User: How can a minibinder grip a helical surface of small, nonpolar side chains bordered by charges? That is the problem posed by this site on an ABM domain-containing protein.

The target sequence is MSVVRIVRFKADPADTEEMLVRRAAMVDVVRAKVPGLVEARLSRLEDGTWMDQWHYRTPEDAAAAVADADRHPEVRAAFALVTDPVGEMAEIVDVR

The starting binder is SEEEESEEKSKFALEMAKEISSFFAEKKKKGKSDEDLENFLRNIYKKMKEKGLIEDDYDLAKFIEMIRILVQGKGLSEKDFQLIAKILENLFNQ

The predicted pose of the binder on its target:
């Protein structure tokens, strides 16, 4: 059963370019450690809030990523530009 | 090296997630007792601690978040999650 971890967060608009650079490094590190990370899709909502969707092949992959992520400086650097993160998990039921 | 140690911890975290997931799947199907659950969690907690994955309150919080993900992924209840979190908090405070 594949799952998506959905994180909504805010960031200073002036930090957008740097945030995307740091996020790219974070995604690379997490995928290297958790090969089950299929896709990390970042969207910006109409009100400027960001929505990040990380698609994992299994709940186990998602759980391992959460348990291990903060050990990596790339992950900490990316979250340093983020405020008010709110996360949830969802089952991926259908993909076309 | 630090890179090799980090990779070993990451692999171990995935191994623990799989072991926990397997236990939760069995609990969902057969309704494991609270004693079985506590004994399982004590064993996992010990392994995580020995690997340096649980050293402080922050590490415990990350482990409990891992548990929340697996509880949801295997269809266990919020009541099950609260019991598991309580057991882990008690183990940490010993």
């Amino acid at each position: 059963m594949s799952v998506v971890r959905i994180v909504r967060f805010k960031a200073d608009p002036a930090d957008t370019e740097e945030m995307l650079v740091r996020r790219a490094a974070m995604v690379d590190v997490v995928r290297a450690k958790v090969p089950g990370l299929v896709e990390a899709r970042l969207s910006r909502l109409e009100d400027g809030t960001w929505m990040d969707q990380w698609h994992y092949r299994t709940p186990e992959d998602a759980a391992a990523a959460v348990a291990d992520a903060d050990r990596h400086p790339e992950v900490r650097a990316a979250f340093a530009l983020v405020t008010d993160p709110v996360g949830e998990m969802a089952e991926i039921v259908d993909v076309r | 090296s630090e890179e090799e140690e980090s990779e070993e911890k990451s692999k171990f975290a995935l191994e623990m997630a799989k072991e926990i997931s397997s236990f939760f799947a069995e609990k969902k199907k057969k309704g494991k007792s609270d004693e079985d659950l506590e004994n399982f969690l004590r064993n996992i907690y010990k392994k995580m601690k020995e690997k340096g994955l649980i050293e402080d309150d922050y590490d415990l919080a990350k482990f409990i978040e891992m548990i929340r993900i697996l509880v949801q992924g295997k269809g266990l209840s919020e009541k099950d999650f609260q019991l598991i979190a309580k057991i882990l908090e008690n183990l940490f405070n010993q």

Expert: It has to cover the nonpolar patch while accommodating the charges around it. At the start, binder helices 1 and 3 lie against the target's A63, A64, V66 and A67, with salt bridges to its R5, K33, E60 and D70. All structures and binding outcomes here are computed, with no affinity measurements behind them.

User: What does I64L do to the starting binder?

Expert: It is predicted to bind better and becomes the running best. Neither isoleucine nor leucine at this helix 3 position keeps steady contact with the target, and binder K62 stops packing against target V66. The contacts don't explain the gain, though leucine generally suits a helix better.

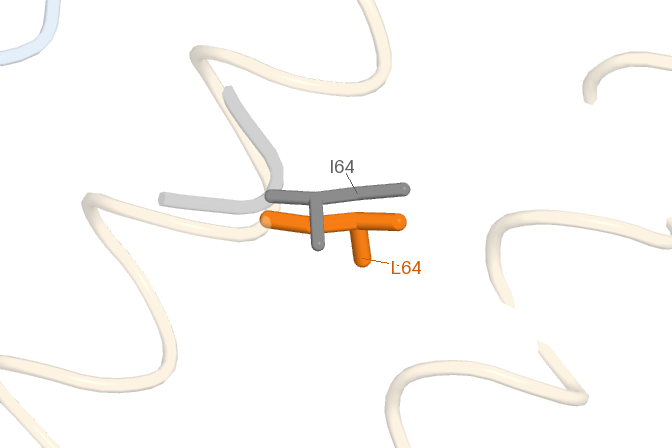
Close-up of I64L, with the old side chain gray and the new one orange; target residues, blue in these views, are too distant to appear here. The close-ups each come from a single predicted structure, whose polar contacts are dashed; the text follows the consensus of the predictions, so the two can differ.

User: Building on I64L, what about A17H in helix 1?

Expert: The candidate is predicted to bind far worse. Alanine rests against target E60, whereas histidine leaves no reliable binding pose. The ring is probably too large for the gap.

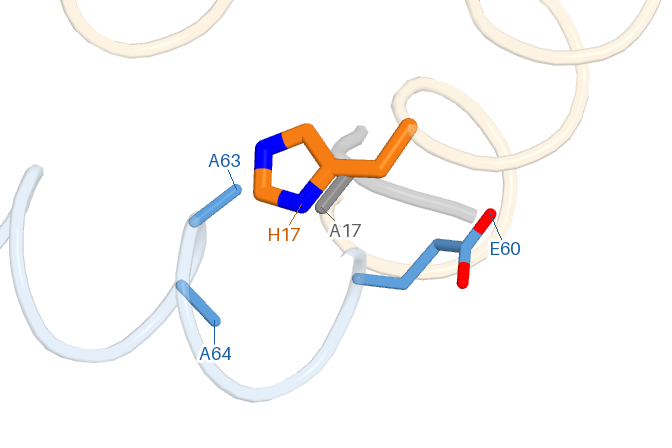
A17H beside target E60, A63 and A64.

User: And S6T, in the same helix?

Expert: Worse binding is predicted. Threonine packs against target R71, replacing serine's backbone hydrogen bond to it. Binder S10 also loses target K33 and R71, and binder A17 loses target E60. The branched side chain may nudge the helix out of place.

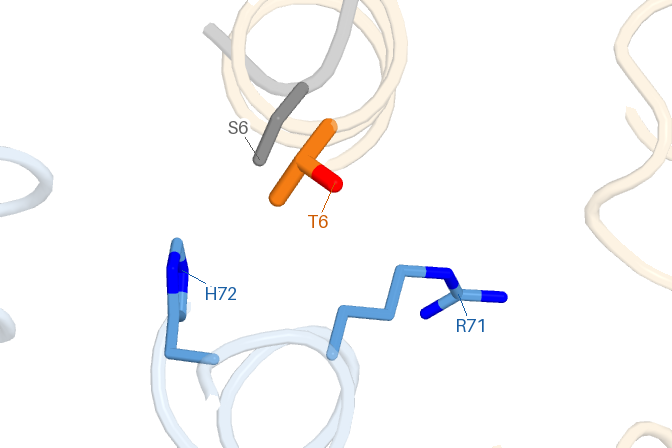
S6T with target R71 and H72.

User: How does L14M fare?

Expert: It is expected to bind worse. Methionine still touches target A64, as leucine does, but binder S6 and S10 lose their hydrogen bonds to target R71, and S10 leaves target K33. Leucine's shape may seat helix 1 more precisely than a flexible chain can.

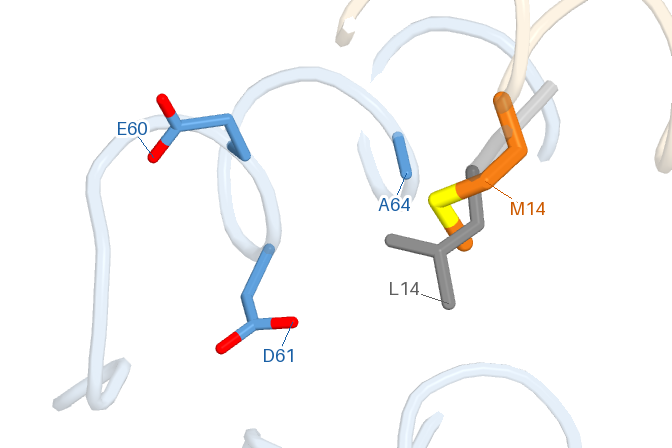
L14M near target E60, D61 and A64.

User: What if that position carries a charge, with L14E?

Expert: Predicted binding is far worse, and no convincing pose remains. Glutamate replaces a nonpolar contact on target A64 with a negative charge near target E60 and D61, which likely brings repulsion and a cost for shedding water.

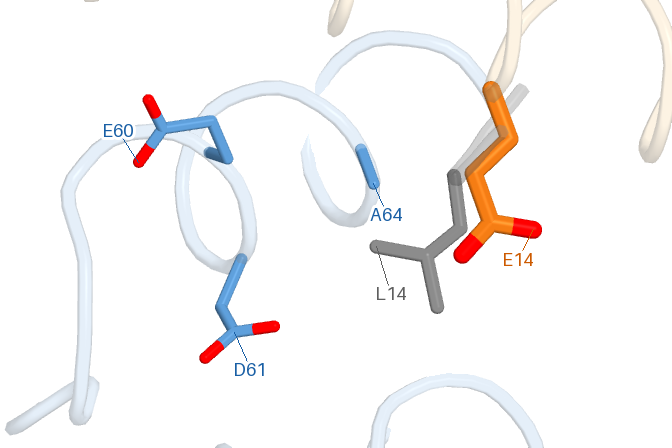
L14E with target E60, D61 and A64.

User: What happens with A17G?

Expert: This one is predicted to bind worse. Glycine only grazes target E60, where alanine packs, and binder S6 and S10 lose their hydrogen bonds to target R71. Taken with the histidine result, this suggests a methyl group fits the space and helps keep the helix firm.

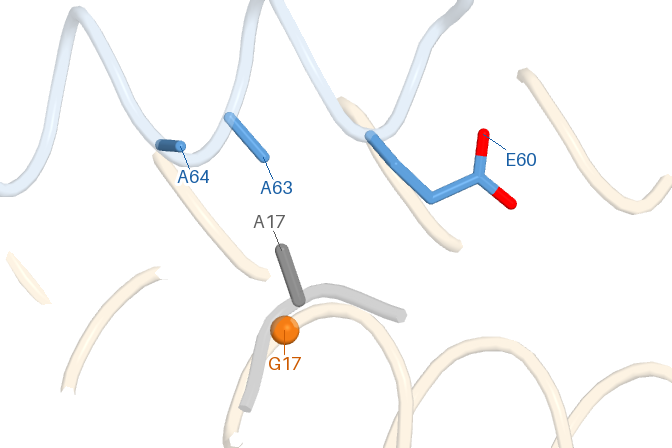
A17G near target E60, A63 and A64.

User: What does E7I do in helix 1?

Expert: It makes predicted binding far worse. Glutamate forms a salt bridge with target K33, which isoleucine cannot do, and the candidate has no dependable pose. That charge pair may anchor this end of the helix.

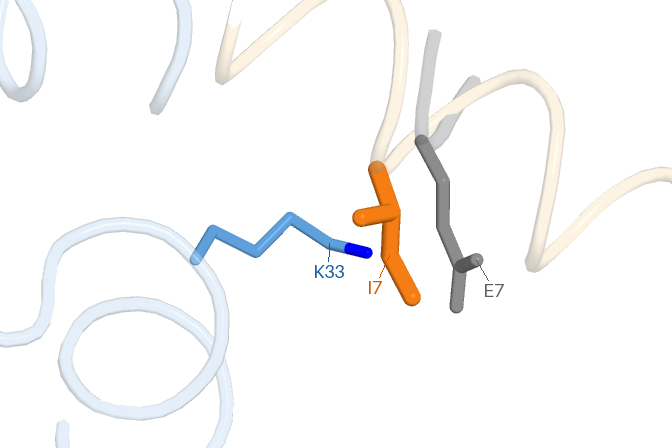
E7I next to target K33.

User: How about L70R in helix 3?

Expert: The prediction is for far worse binding. Leucine packs against target P59, E60 and A63, while arginine yields no credible pose. Although an acid is nearby, the spot seems to need a nonpolar filling more than a countercharge.

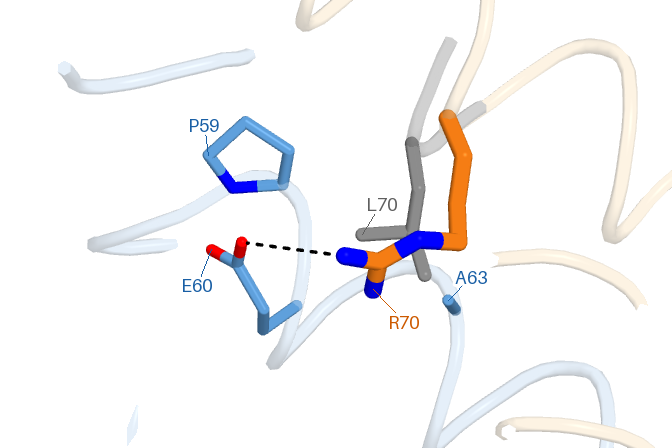
L70R with target P59, E60 and A63.

User: And L14A?

Expert: It too is predicted to bind far worse, without a trustworthy pose. Alanine probably cannot span the distance to target A64 as leucine does. All three replacements here point to a need for nonpolar bulk of leucine's shape.

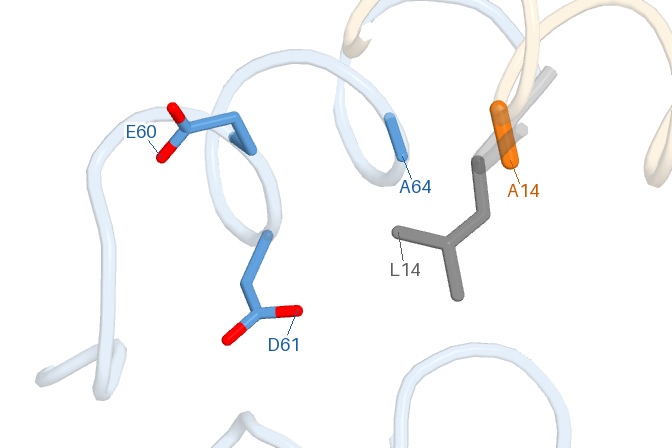
L14A beside target E60, D61 and A64.

User: What comes of Y45F in helix 2?

Expert: Binding is predicted to be better, so Y45F joins I64L in the running best. Neither ring makes lasting contact with the target. Elsewhere, binder A13, L14 and I69 gain packing against target A64, E60 and P59, respectively, while binder Y58 stops packing against target D70 and binder K74 loses its salt bridge to target E60. Removing the hydroxyl may let the binder's helices settle differently.

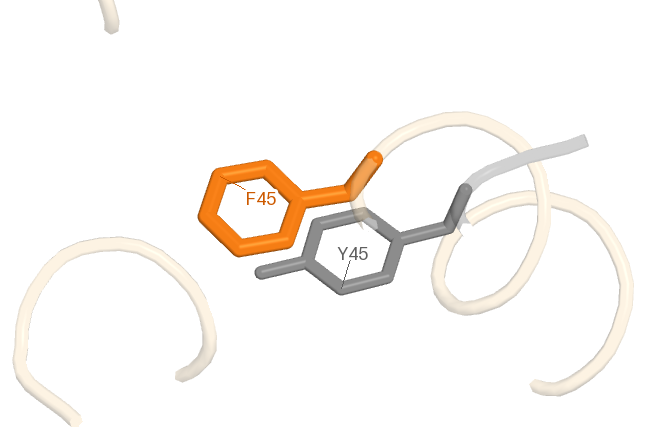
Y45F, with no target residue near enough to draw.

User: On that background, what about M66W?

Expert: The candidate is expected to bind far worse. This helix 3 methionine lies against target V66 and A67, and tryptophan gives no reliable pose. A rigid double ring probably cannot fit where the pliable chain does.

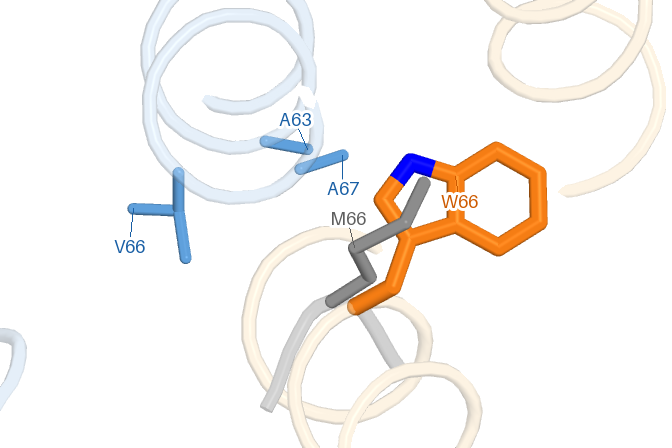
M66W against target A63, V66 and A67.

User: How does S21R do in helix 1?

Expert: It is predicted to bind worse. Serine touches and hydrogen bonds to target E60. Arginine keeps the packing, makes a salt bridge instead and also reaches target P59. Those contacts don't account for the decline, but they show that adding a salt bridge need not help.

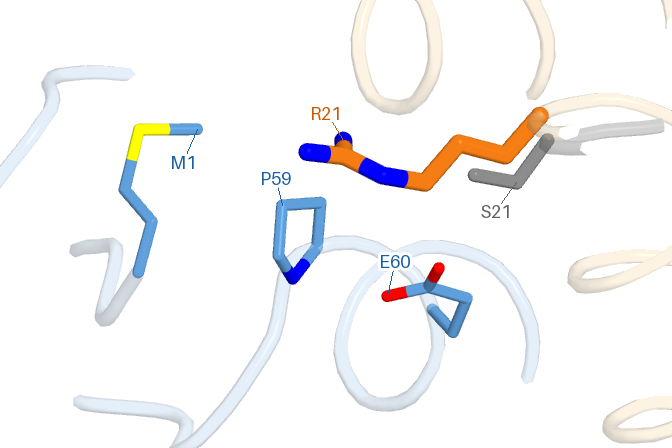
S21R with target M1, P59 and E60.

User: What about D57E in helix 3?

Expert: Far better binding is predicted, and D57E is carried forward with the other two mutations. Neither acid contacts the target steadily, but the pose shifts. Binder S10 and K62 gain hydrogen bonds to the backbone of target A67, and binder L14 reaches target A63. Binder S6 loses its backbone hydrogen bond to target R71, and binder K9 moves away from that arginine, separating two positive charges. Glutamate's greater preference for helices may underlie the rearrangement.

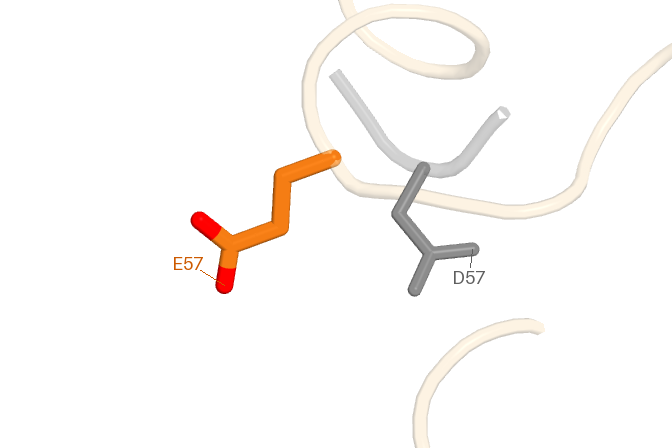
D57E, with no target residue within drawing range.

User: From this running best, what does L70V do?

Expert: It is predicted to bind far worse. Leucine covers target E60 and A63, but valine just brushes A63. Binder E65 also stops packing against target V66, and binder Q72 loses its packing and backbone hydrogen bond with target M89. Alongside the arginine result, this suggests the position needs both reach and nonpolar character.

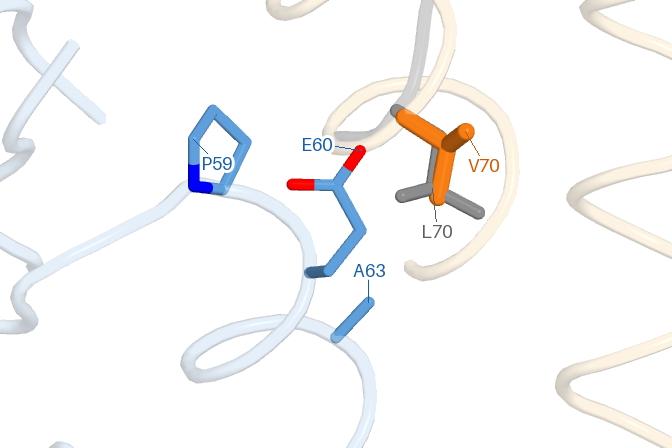
L70V near target P59, E60 and A63.

User: And S6E?

Expert: Predicted binding is about the same, so the running best keeps serine. Glutamate packs against target R71 in place of serine's hydrogen bond, without forming a salt bridge. Binder Y58 gains packing against target D70, while binder Q72 loses its hydrogen bond to target M89. The changes may cancel out.

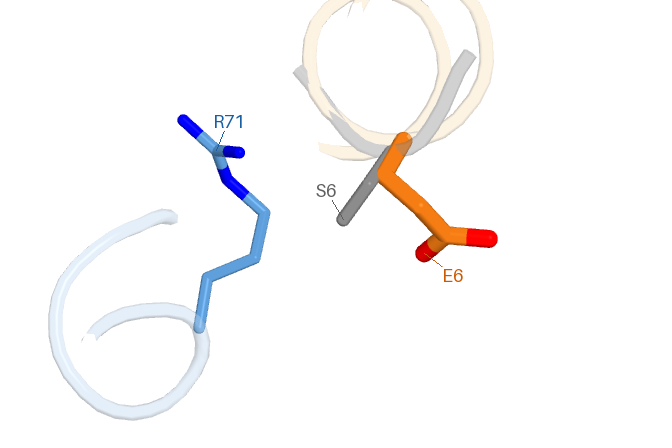
S6E beside target R71.

User: What is the effect of G73A in helix 3?

Expert: The candidate is predicted to bind worse. Glycine scarcely meets target M1 and P59. Alanine packs against P59, but neighboring binder Q72 loses both its contacts with target M89. Even a methyl group may push the helix away.

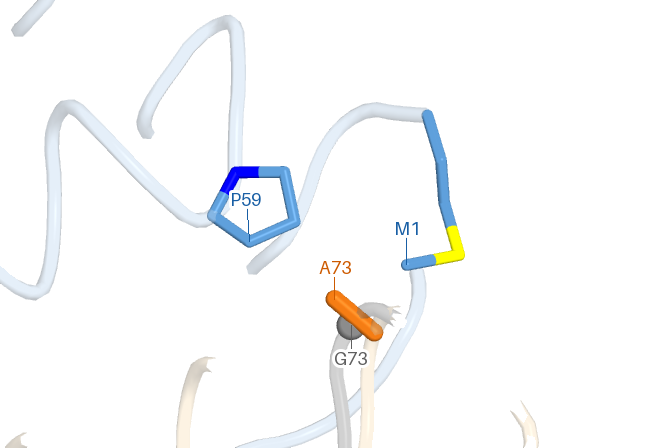
G73A with target M1 and P59.

User: And G73L?

Expert: Far worse binding is expected, with no credible pose replacing glycine's light touch on target M1 and P59. The penalty grows from alanine to leucine, which suggests there is little room here.

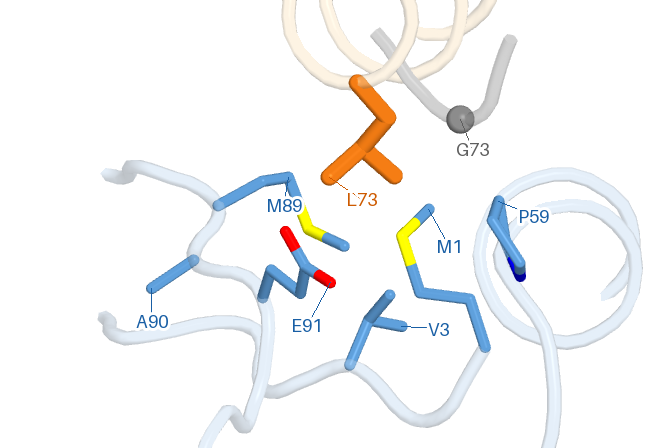
G73L among target M1, V3, P59 and M89.

User: Which design comes out best, and what does this target want?

Expert: The best carries Y45F/D57E/I64L and is predicted to bind far better than the start, with a confidently modelled interface.

Its sequence is SEEEESEEKSKFALEMAKEISSFFAEKKKKGKSDEDLENFLRNIFKKMKEKGLIEDEYDLAKFLEMIRILVQGKGLSEKDFQLIAKILENLFNQ

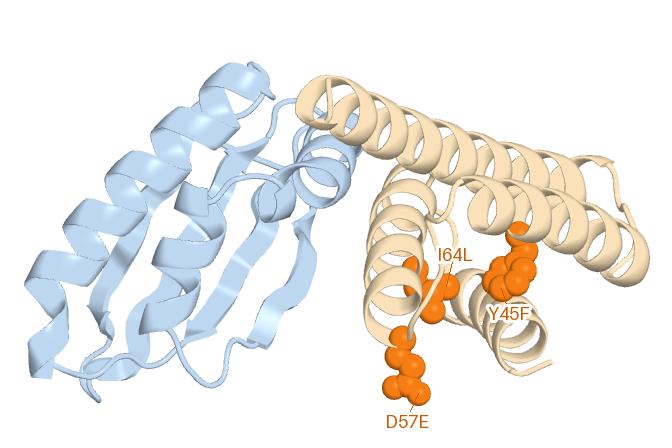
The whole final complex, with the target pale blue, the binder pale orange and the side chains that differ from the start as orange spheres.

The predictions favor closely fitted nonpolar side chains at the center: binder L14 against target A63 and A64, binder M66 against target V66 and A67, and binder L70 against target E60 and A63. Binder positions 17 and 73 do best small, as alanine and glycine, respectively. Binder I69, which is not varied, extends the packing to target P59, A62 and M89.

Around that center, they favor an acid at binder position 7 to pair with target K33, and serine over arginine at binder position 21. The model also has salt bridges from binder E65 to target R5 and from binder K62 to target D70, plus hydrogen bonds from binder S10, K62 and Q72 to the target's backbone, though no candidate tests these individually.

They argue against putting a charge or a shorter chain at binder positions 14 and 70, or adding bulk at 17, 66 and 73. All three predicted gains come from conservative mutations without steady target contact, so the favored approach is to preserve the contact face and refine the helices that support it.